A histidine in a loop just ahead of a helix is the landmark of this site on an extradiol dioxygenase family protein from Flavobacteriales. The binder is a 73-residue minibinder. All structures and binding effects here are computed, not measured, and may be mistaken.

Target sequence: MENKFHVSLPCMHIEATENFYNKIIGATIGRKAKNWVDVNLFGHQITFTKSGKFNFEYPNYMFEKTVLPSFHFGVIMDKTEWNNLYEKLKAHIHIDKTLFLYDQNGEHQSYFIKDPNGYVIEFKCFSADNSIFKS

Starting binder: MKPKEKFELLKDKLKPIFSYPKLLFMLAYENGKVIDMLFVYESDGKLYLGDTNGDSDEITEEEKKDLYEEVTK

Here is the predicted structure of the unmutated complex.
Amino acid sequence: MENKFHVSLPCMHIEATENFYNKIIGATIGRKAKNWVDVNLFGHQITFTKSGKFNFEYPNYMFEKTVLPSFHFGVIMDKTEWNNLYEKLKAHIHIDKTLFLYDQNGEHQSYFIKDPNGYVIEFKCFSADNSIFKS
Amino acid sequence: MKPKEKFELLKDKLKPIFSYPKLLFMLAYENGKVIDMLFVYESDGKLYLGDTNGDSDEITEEEKKDLYEEVTK
């Protein structure tokens, strides 16, 4: 079994969050209880834990010509899966397809969506299969 | 601003992106860009209109129907 990534995040609207990830993104739902839910985000586990109201705002930063929130999470996907997901999600896009690090190590494309908690989710595809950790 | 008030402010810019009997996700667009999200969800047998700031208003099924009709006309 390969290691899986896991993160636990606070969640203001647990039912809306569950349905957004399942019905909109197409992630599968794992274990759940009254106050938490596991989301299988394309092979990686996010646990959303019910919390009270919070303001989830982090500073923005500039990466090349794009303004991004300093906190975001996502999935690195192969090109085929990435394109298929884009066609499914393109009406939901918060930041549309952007190419980063053109003609450099780590060249990739990404698109971003926003969930019901205000979290920003990145779907990333590298131009070269072996460039994810190349320096 | 409460989600019901936000809906009235944004209704001409809102489009539904998913609709199901007790679930509705709507995106607000301005100049071709998504600027906000409103959604209807069920919790503990009640319906709510929620936003990404964590606010919610309890609504009825008839109100959910009215919201959907407004954004699809």
């Amino acid at each position: 079994m390969e290691n899986k990534f896991h993160v636990s995040l606070p969640c203001m609207h647990i039912e809306a969050t569950e349905n957004f990830y399942n019905k909109i993104i197409g992630a599968t739902i794992g274990r759940k209880a009254k106050n938490w839910v596991d989301v299988n985000l394309f092979g990686h586990q996010i646990t959303f834990t019910k919390s009270g109201k919070f303001n989830f705002e982090y500073p923005n930063y500039m990466f090349e010509k794009t303004v991004l929130p300093s906190f975001h999470f996502g999935v690195i996907m192969d090109k085929t899966e990435w394109n298929n997901l884009y066609e499914k999600l393109k009406a939901h896009i918060h930041i549309d397809k952007t190419l980063f690090l053109y003609d450099q190590n780590g060249e990739h494309q990404s698109y971003f969506i926003k969930d019901p908690n205000g979290y920003v989710i990145e779907f990333k595809c590298f131009s070269a299969d072996n460039s994810i950790f190349k320096s | 601003m409460k989600p019901k008030e936000k809906f009235e402010l944004l209704k001409d810019k809102l489009k539904p992106i998913f609709s199901y009997p007790k679930l509705l996700f709507m995106l607000a667009y301005e100049n071709g860009k998504v600027i906000d999200m409103l959604f209807v969800y069920e919790s503990d047998g009640k319906l709510y209109l929620g936003d990404t700031n964590g606010d919610s208003d309890e609504i009825t099924e008839e109100e959910k129907k009215d919201l959907y009709e407004e954004v699809t006309k």

Each mutant is made from the current lead, the best design so far, and compared with it. Edits are always to the binder.

The first mutant combines F39→R and Y41→D, and of the two designs, the starting one is the better predicted binder. Both edits replace aromatic rings on strand 3 with charged groups. Neither design is placed reliably on the target, so contacts cannot explain the difference.

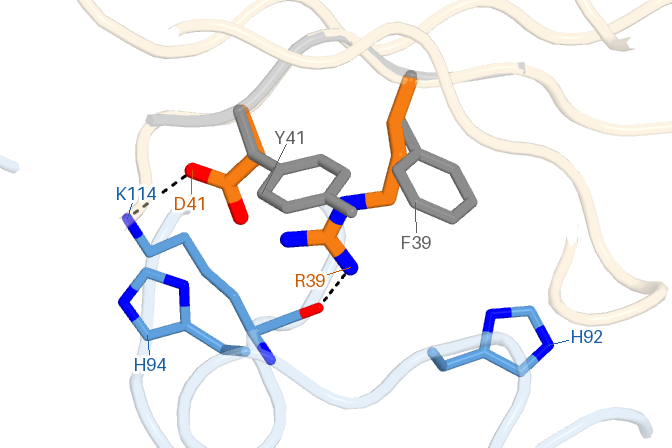
F39→R and Y41→D near target H92, H94 and K114, with the old binder laid onto the new pose, old side chains in gray, new ones in orange and target residues in blue. Dashes in these pictures mark polar contacts in a single prediction; the description keeps to bonds found in a majority of the models.

The F25→T mutant shows poorer predicted binding. A large ring on strand 2 gives way to a small polar side chain. Loss of nonpolar surface is a plausible cause, though the docking is uncertain both before and after.

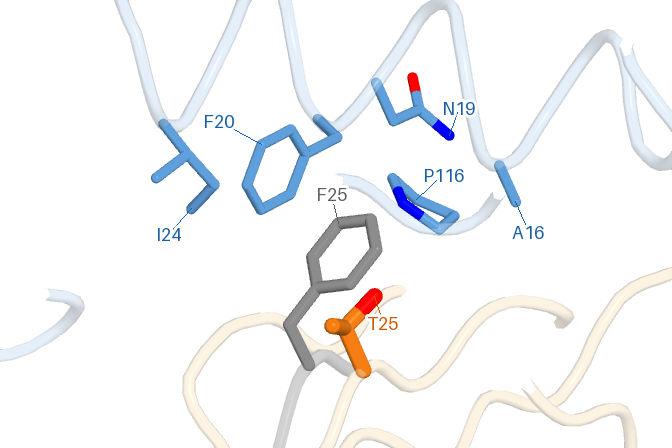
F25→T with target A16, N19, F20, I24 and P116.

Together, Y20→E and D44→E are predicted to stabilize the complex greatly. The binder now has a well-defined position, with E20 on strand 1 lying against target K23 and forming a salt bridge to it, and loop residue E44 pairing with target K34. Matching these lysines with acids may help fix the orientation, but neither edit is tested alone. This mutant becomes the current lead.

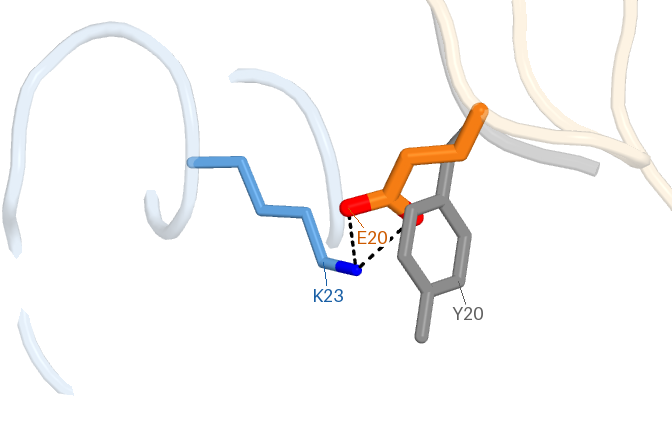
Y20→E with target K23.

Versus the current lead, the mutant with L23→T and S43→R is expected to bind better. On strand 2, the leucine rested against target N19 and K23, whereas the threonine stays with N19 and hydrogen-bonds to it. On strand 3, the serine hydrogen-bonded to target E15. The longer arginine makes a salt bridge there and reaches target N35 and the K34 backbone with hydrogen bonds, although it also nears the positive charge of target K50. Binder Y41 gains contact with E15 as well. Either edit could account for the improvement, and both are carried forward.

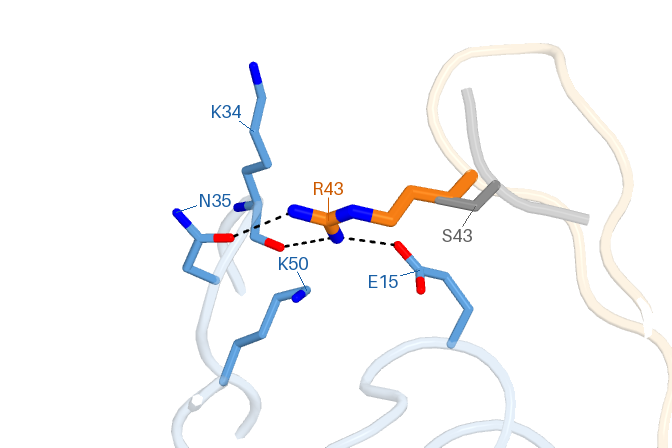
S43→R with target E15, K34, N35 and K50.

Pairing I17→S with F18→K on strand 1 is predicted to be roughly neutral. The serine keeps the isoleucine's contact with target H92 and adds a hydrogen bond, while the lysine only grazes target I24, where the phenylalanine covered both K23 and I24. Binder Y29 gains contact with target A91, and binder K33 with target I93 and D96, but the E20 salt bridge is lost. Gains and losses may cancel, and the current lead stays.

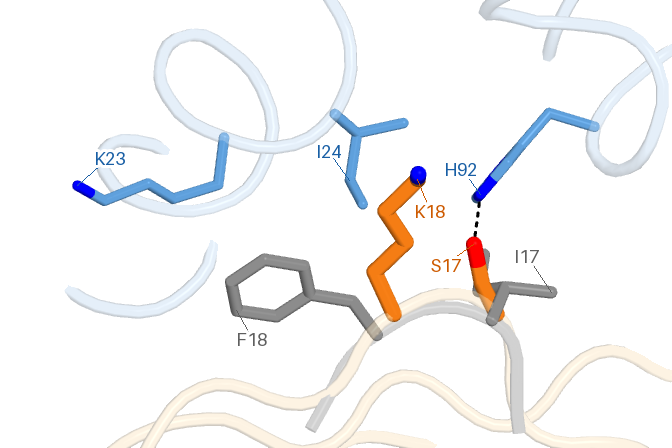
I17→S and F18→K with target K23, I24 and H92.

With F25→Q and G54→M, the modelled interaction is severely undermined. Binder F25 sat against target A16, N19, F20 and I24, a largely nonpolar helix face, while G54 on strand 5 only brushed target M12, H13 and K53. The mutant has no dependable placement. Glutamine probably suits that face poorly, though the added bulk at position 54 may also contribute.

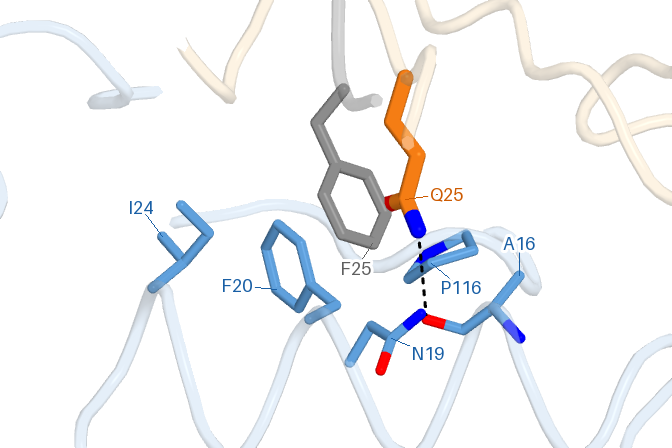
F25→Q with target A16, N19, F20, I24 and P116.

Between the current lead and the F39→T mutant, the lead is by far the better predicted binder. The ring of F39 lay against target H13, the landmark histidine, as well as A16 and P116. With threonine, the binder no longer docks convincingly. This single edit suggests that a short side chain cannot span the surface between the target's helix and its adjoining loops.

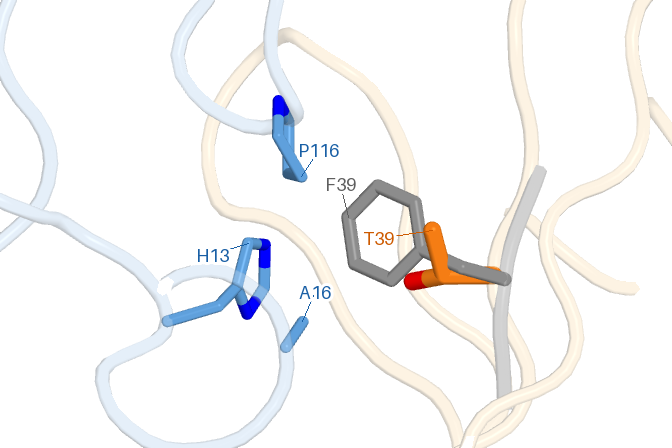
F39→T with target H13, A16 and P116, the mutant laid onto the earlier design's pose.

The mutant carrying M37→V and Y41→Q shows much poorer predicted binding. On strand 3, M37 reached target F20, D115 and P116, while Y41 hydrogen-bonded to target H13 and lay over H13, E15 and A16. The mutant's position is uncertain. Valine's shorter reach and the missing aromatic ring are both plausible causes, and this pair does not separate them.

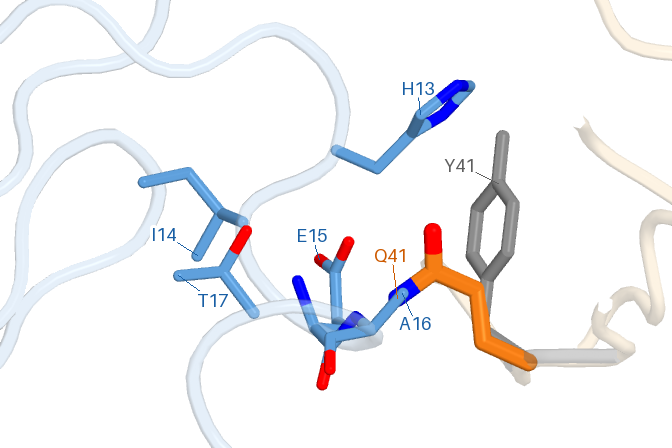
Y41→Q with target H13, I14, E15, A16 and T17, the mutant laid onto the earlier design's pose.

The combination of R43→N and G54→F strongly destabilizes the modelled complex. Asparagine gives up the arginine's salt bridge and hydrogen bonds and only skims target K50. The phenylalanine meets target C11, M12, F54 and N117, where glycine made only glancing contact, and binder V34 gains target I93. However, binder Y41 loses target E15, and binder D51 loses its backbone hydrogen bond to target H13. The new ring may push the binder out of position, though its effect is not isolated.

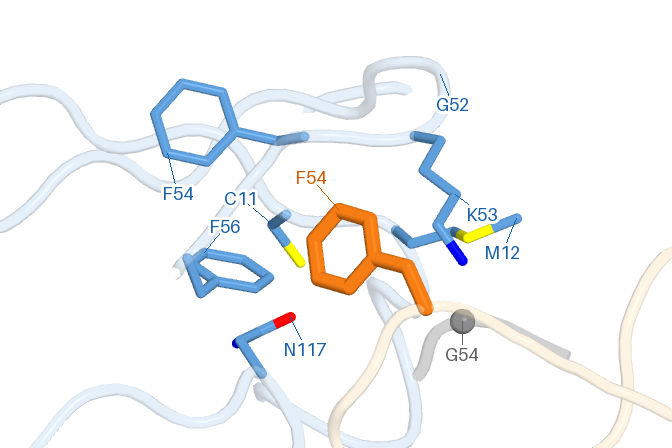
G54→F with target C11, M12, K53, F54 and N117.

With F25→L and R43→E, the predicted interaction is again badly undermined, and no trustworthy pose remains. Leucine offers less surface to the helix face that F25 covered. Glutamate would put a negative charge beside target E15, the arginine's former partner. Either change, or both, could be responsible.

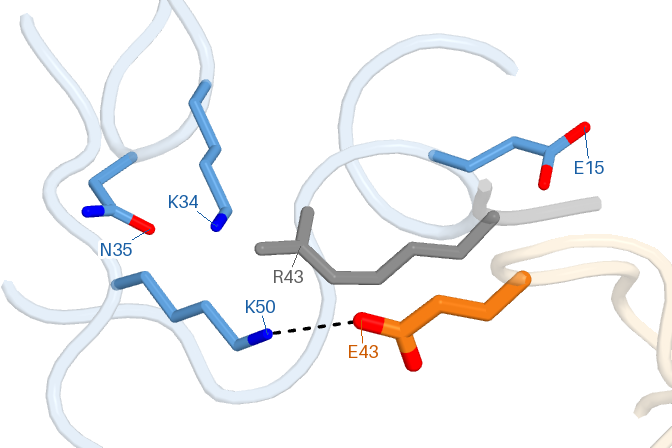
R43→E with target E15, K34, N35 and K50.

Y41→H together with R43→Q gives what is predicted to be a worse binder. Histidine still touches target H13 and A16, but lacks the tyrosine's hydrogen bond to H13 and its contact with E15. Glutamine stays against E15 without the salt bridge or the links to target K34 and N35. Both positions lose polar interactions, so the cost cannot be assigned to one.

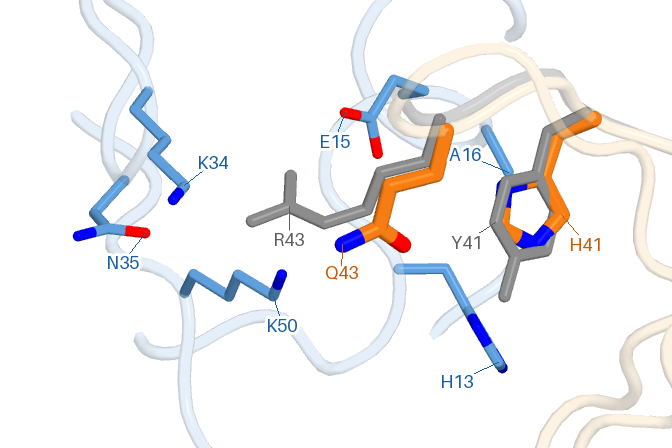
Y41→H and R43→Q with target H13, E15, A16, K34, N35 and K50.

Y41→H alone also weakens the modelled interaction. The histidine retains only target A16, losing the tyrosine's contacts with H13 and E15, including the hydrogen bond. Position 41 therefore matters in its own right, probably because tyrosine's larger ring and hydroxyl reach farther across this patch.

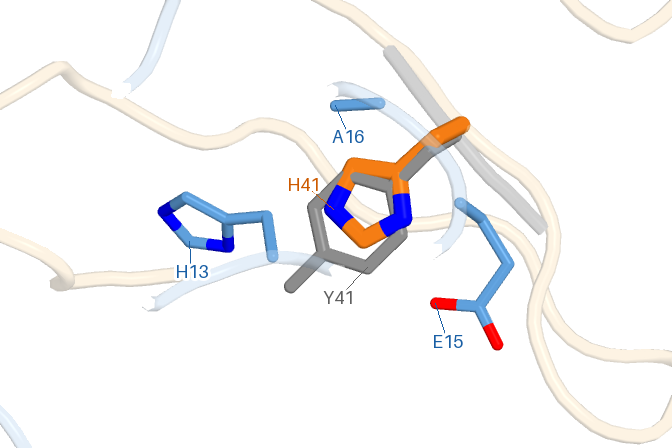
Y41→H with target H13, E15 and A16.

Of the current lead and the mutant with Y41→L and N53→F, the lead is predicted to bind far better. The mutant cannot be placed with confidence. A leucine side chain cannot supply the hydrogen bond to target H13, which fits the other results at position 41. Loop residue N53 only brushed target M12 and K53, and a bulky ring there may carry its own penalty.

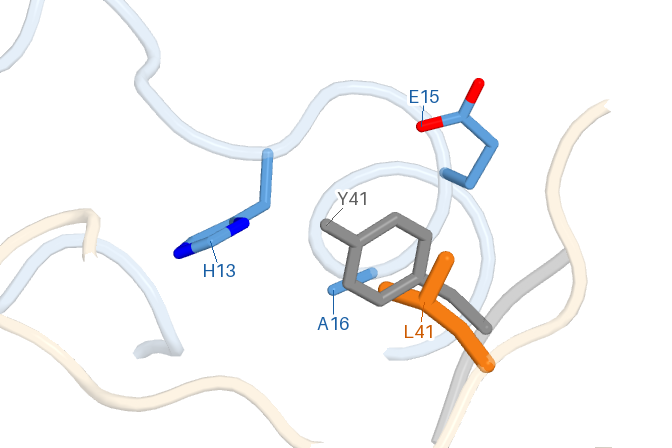
Y41→L with target H13, E15 and A16.

The mutant with E20→D and R43→S shows essentially unchanged predicted binding. Aspartate keeps the salt bridge to target K23 without lying against it as glutamate did. Serine trades the arginine's wider network for a hydrogen bond and close contact with target E15. Binder T23 shifts its hydrogen bond from target N19 to K23, and binder F25 loses target A16. Arginine thus appears dispensable in this setting, despite its many contacts. The current lead is retained.

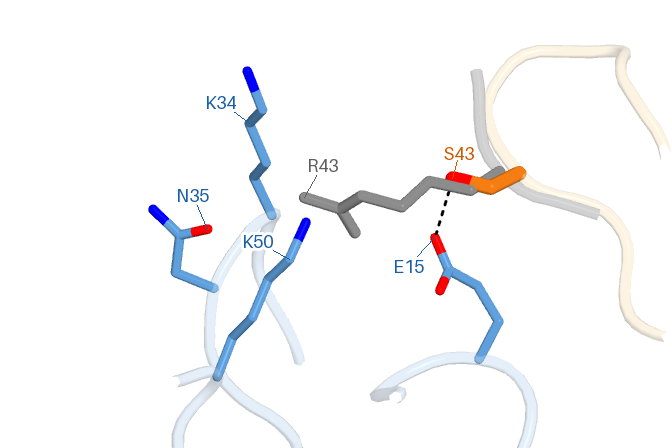
R43→S with target E15, K34, N35 and K50.

F39→Y is computed to destabilize the complex. Tyrosine meets target H13, A16 and P116 just as phenylalanine did, but the backbone hydrogen bond between binder D51 on strand 4 and H13 disappears. Accommodating the hydroxyl may disturb the fit around that histidine.

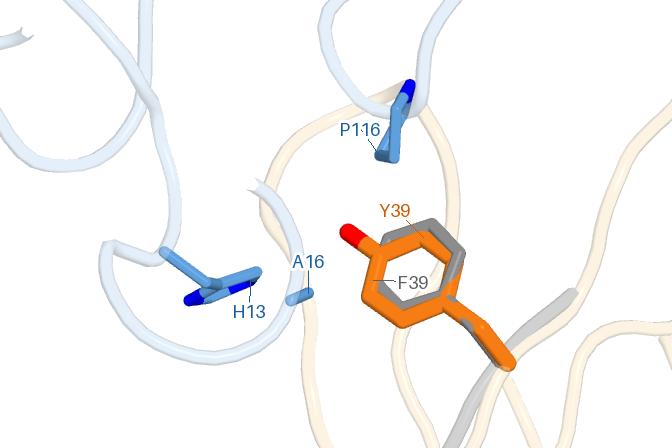
F39→Y with target H13, A16 and P116.

Versus the current lead, I17→V is predicted to bind better. Both side chains rest against target H92 from strand 1, and valine is simply one carbon smaller. The contacts do not explain the gain. This mutant becomes the current lead.

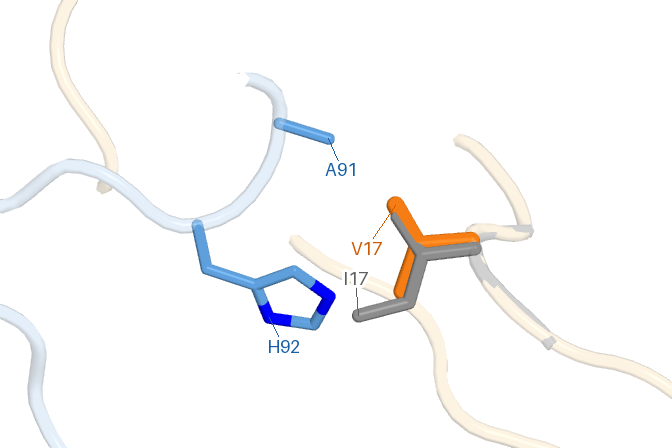
I17→V with target A91 and H92.

F25→L on its own yields a far worse predicted binder. Leucine keeps target F20 and I24 but no longer reaches A16 or N19. Binder E20 also loses its close packing with target K23, and binder M37 loses target F20. Binder R43 is no longer near the like charge of target K34, which evidently does not compensate. Being hydrophobic seems insufficient at position 25, where a broad ring may both cover the helix and support neighboring contacts.

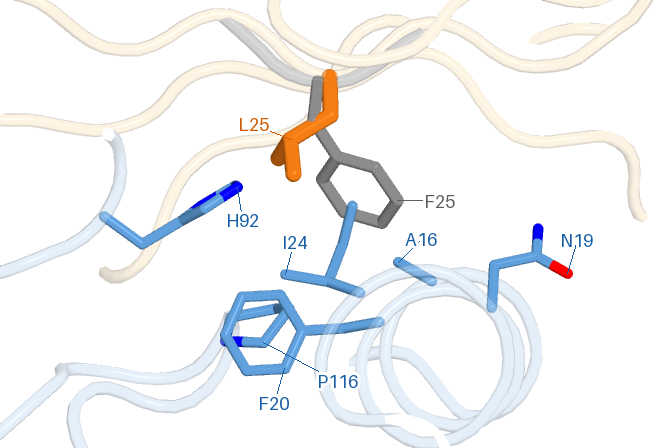
F25→L with target A16, N19, F20, I24, H92 and P116.

The best design overall carries I17→V, Y20→E, L23→T, S43→R and D44→E. It has a confidently modelled interface and is predicted to bind far better than the start.

Final binder: MKPKEKFELLKDKLKPVFSEPKTLFMLAYENGKVIDMLFVYEREGKLYLGDTNGDSDEITEEEKKDLYEEVTK

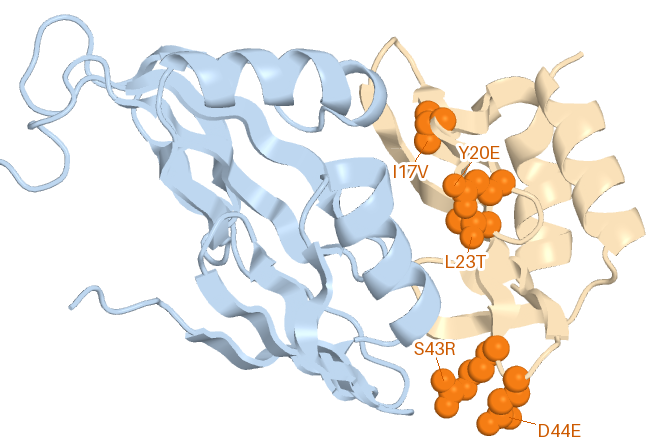
The whole final complex, with the target in pale blue, the binder in pale orange and side chains that differ from the start as orange spheres.

Against this target, the predictions favor an aromatic center on binder strands 2 and 3. Phenylalanine at 25 covers the target helix from A16 to I24, phenylalanine at 39 meets target H13, A16 and P116, and tyrosine at 41 hydrogen-bonds to H13. Single edits support each of these choices. Binder M37 extends the nonpolar surface, though it is never tested alone.

Around that center, the predictions favor valine at 17 beside target H92. On the evidence of paired edits, they also favor an acid at 20 facing target K23, glutamate at 44 facing target K34, threonine at 23 near target N19, and arginine at 43 beside target E15, where serine can also serve. They disfavor smaller or more polar replacements for the three aromatics, even conservative ones. Bulky residues at 53 and 54 deserve caution, since they appear only in double mutants with much poorer predicted binding, as do edits that cost binder D51 its backbone hydrogen bond to target H13.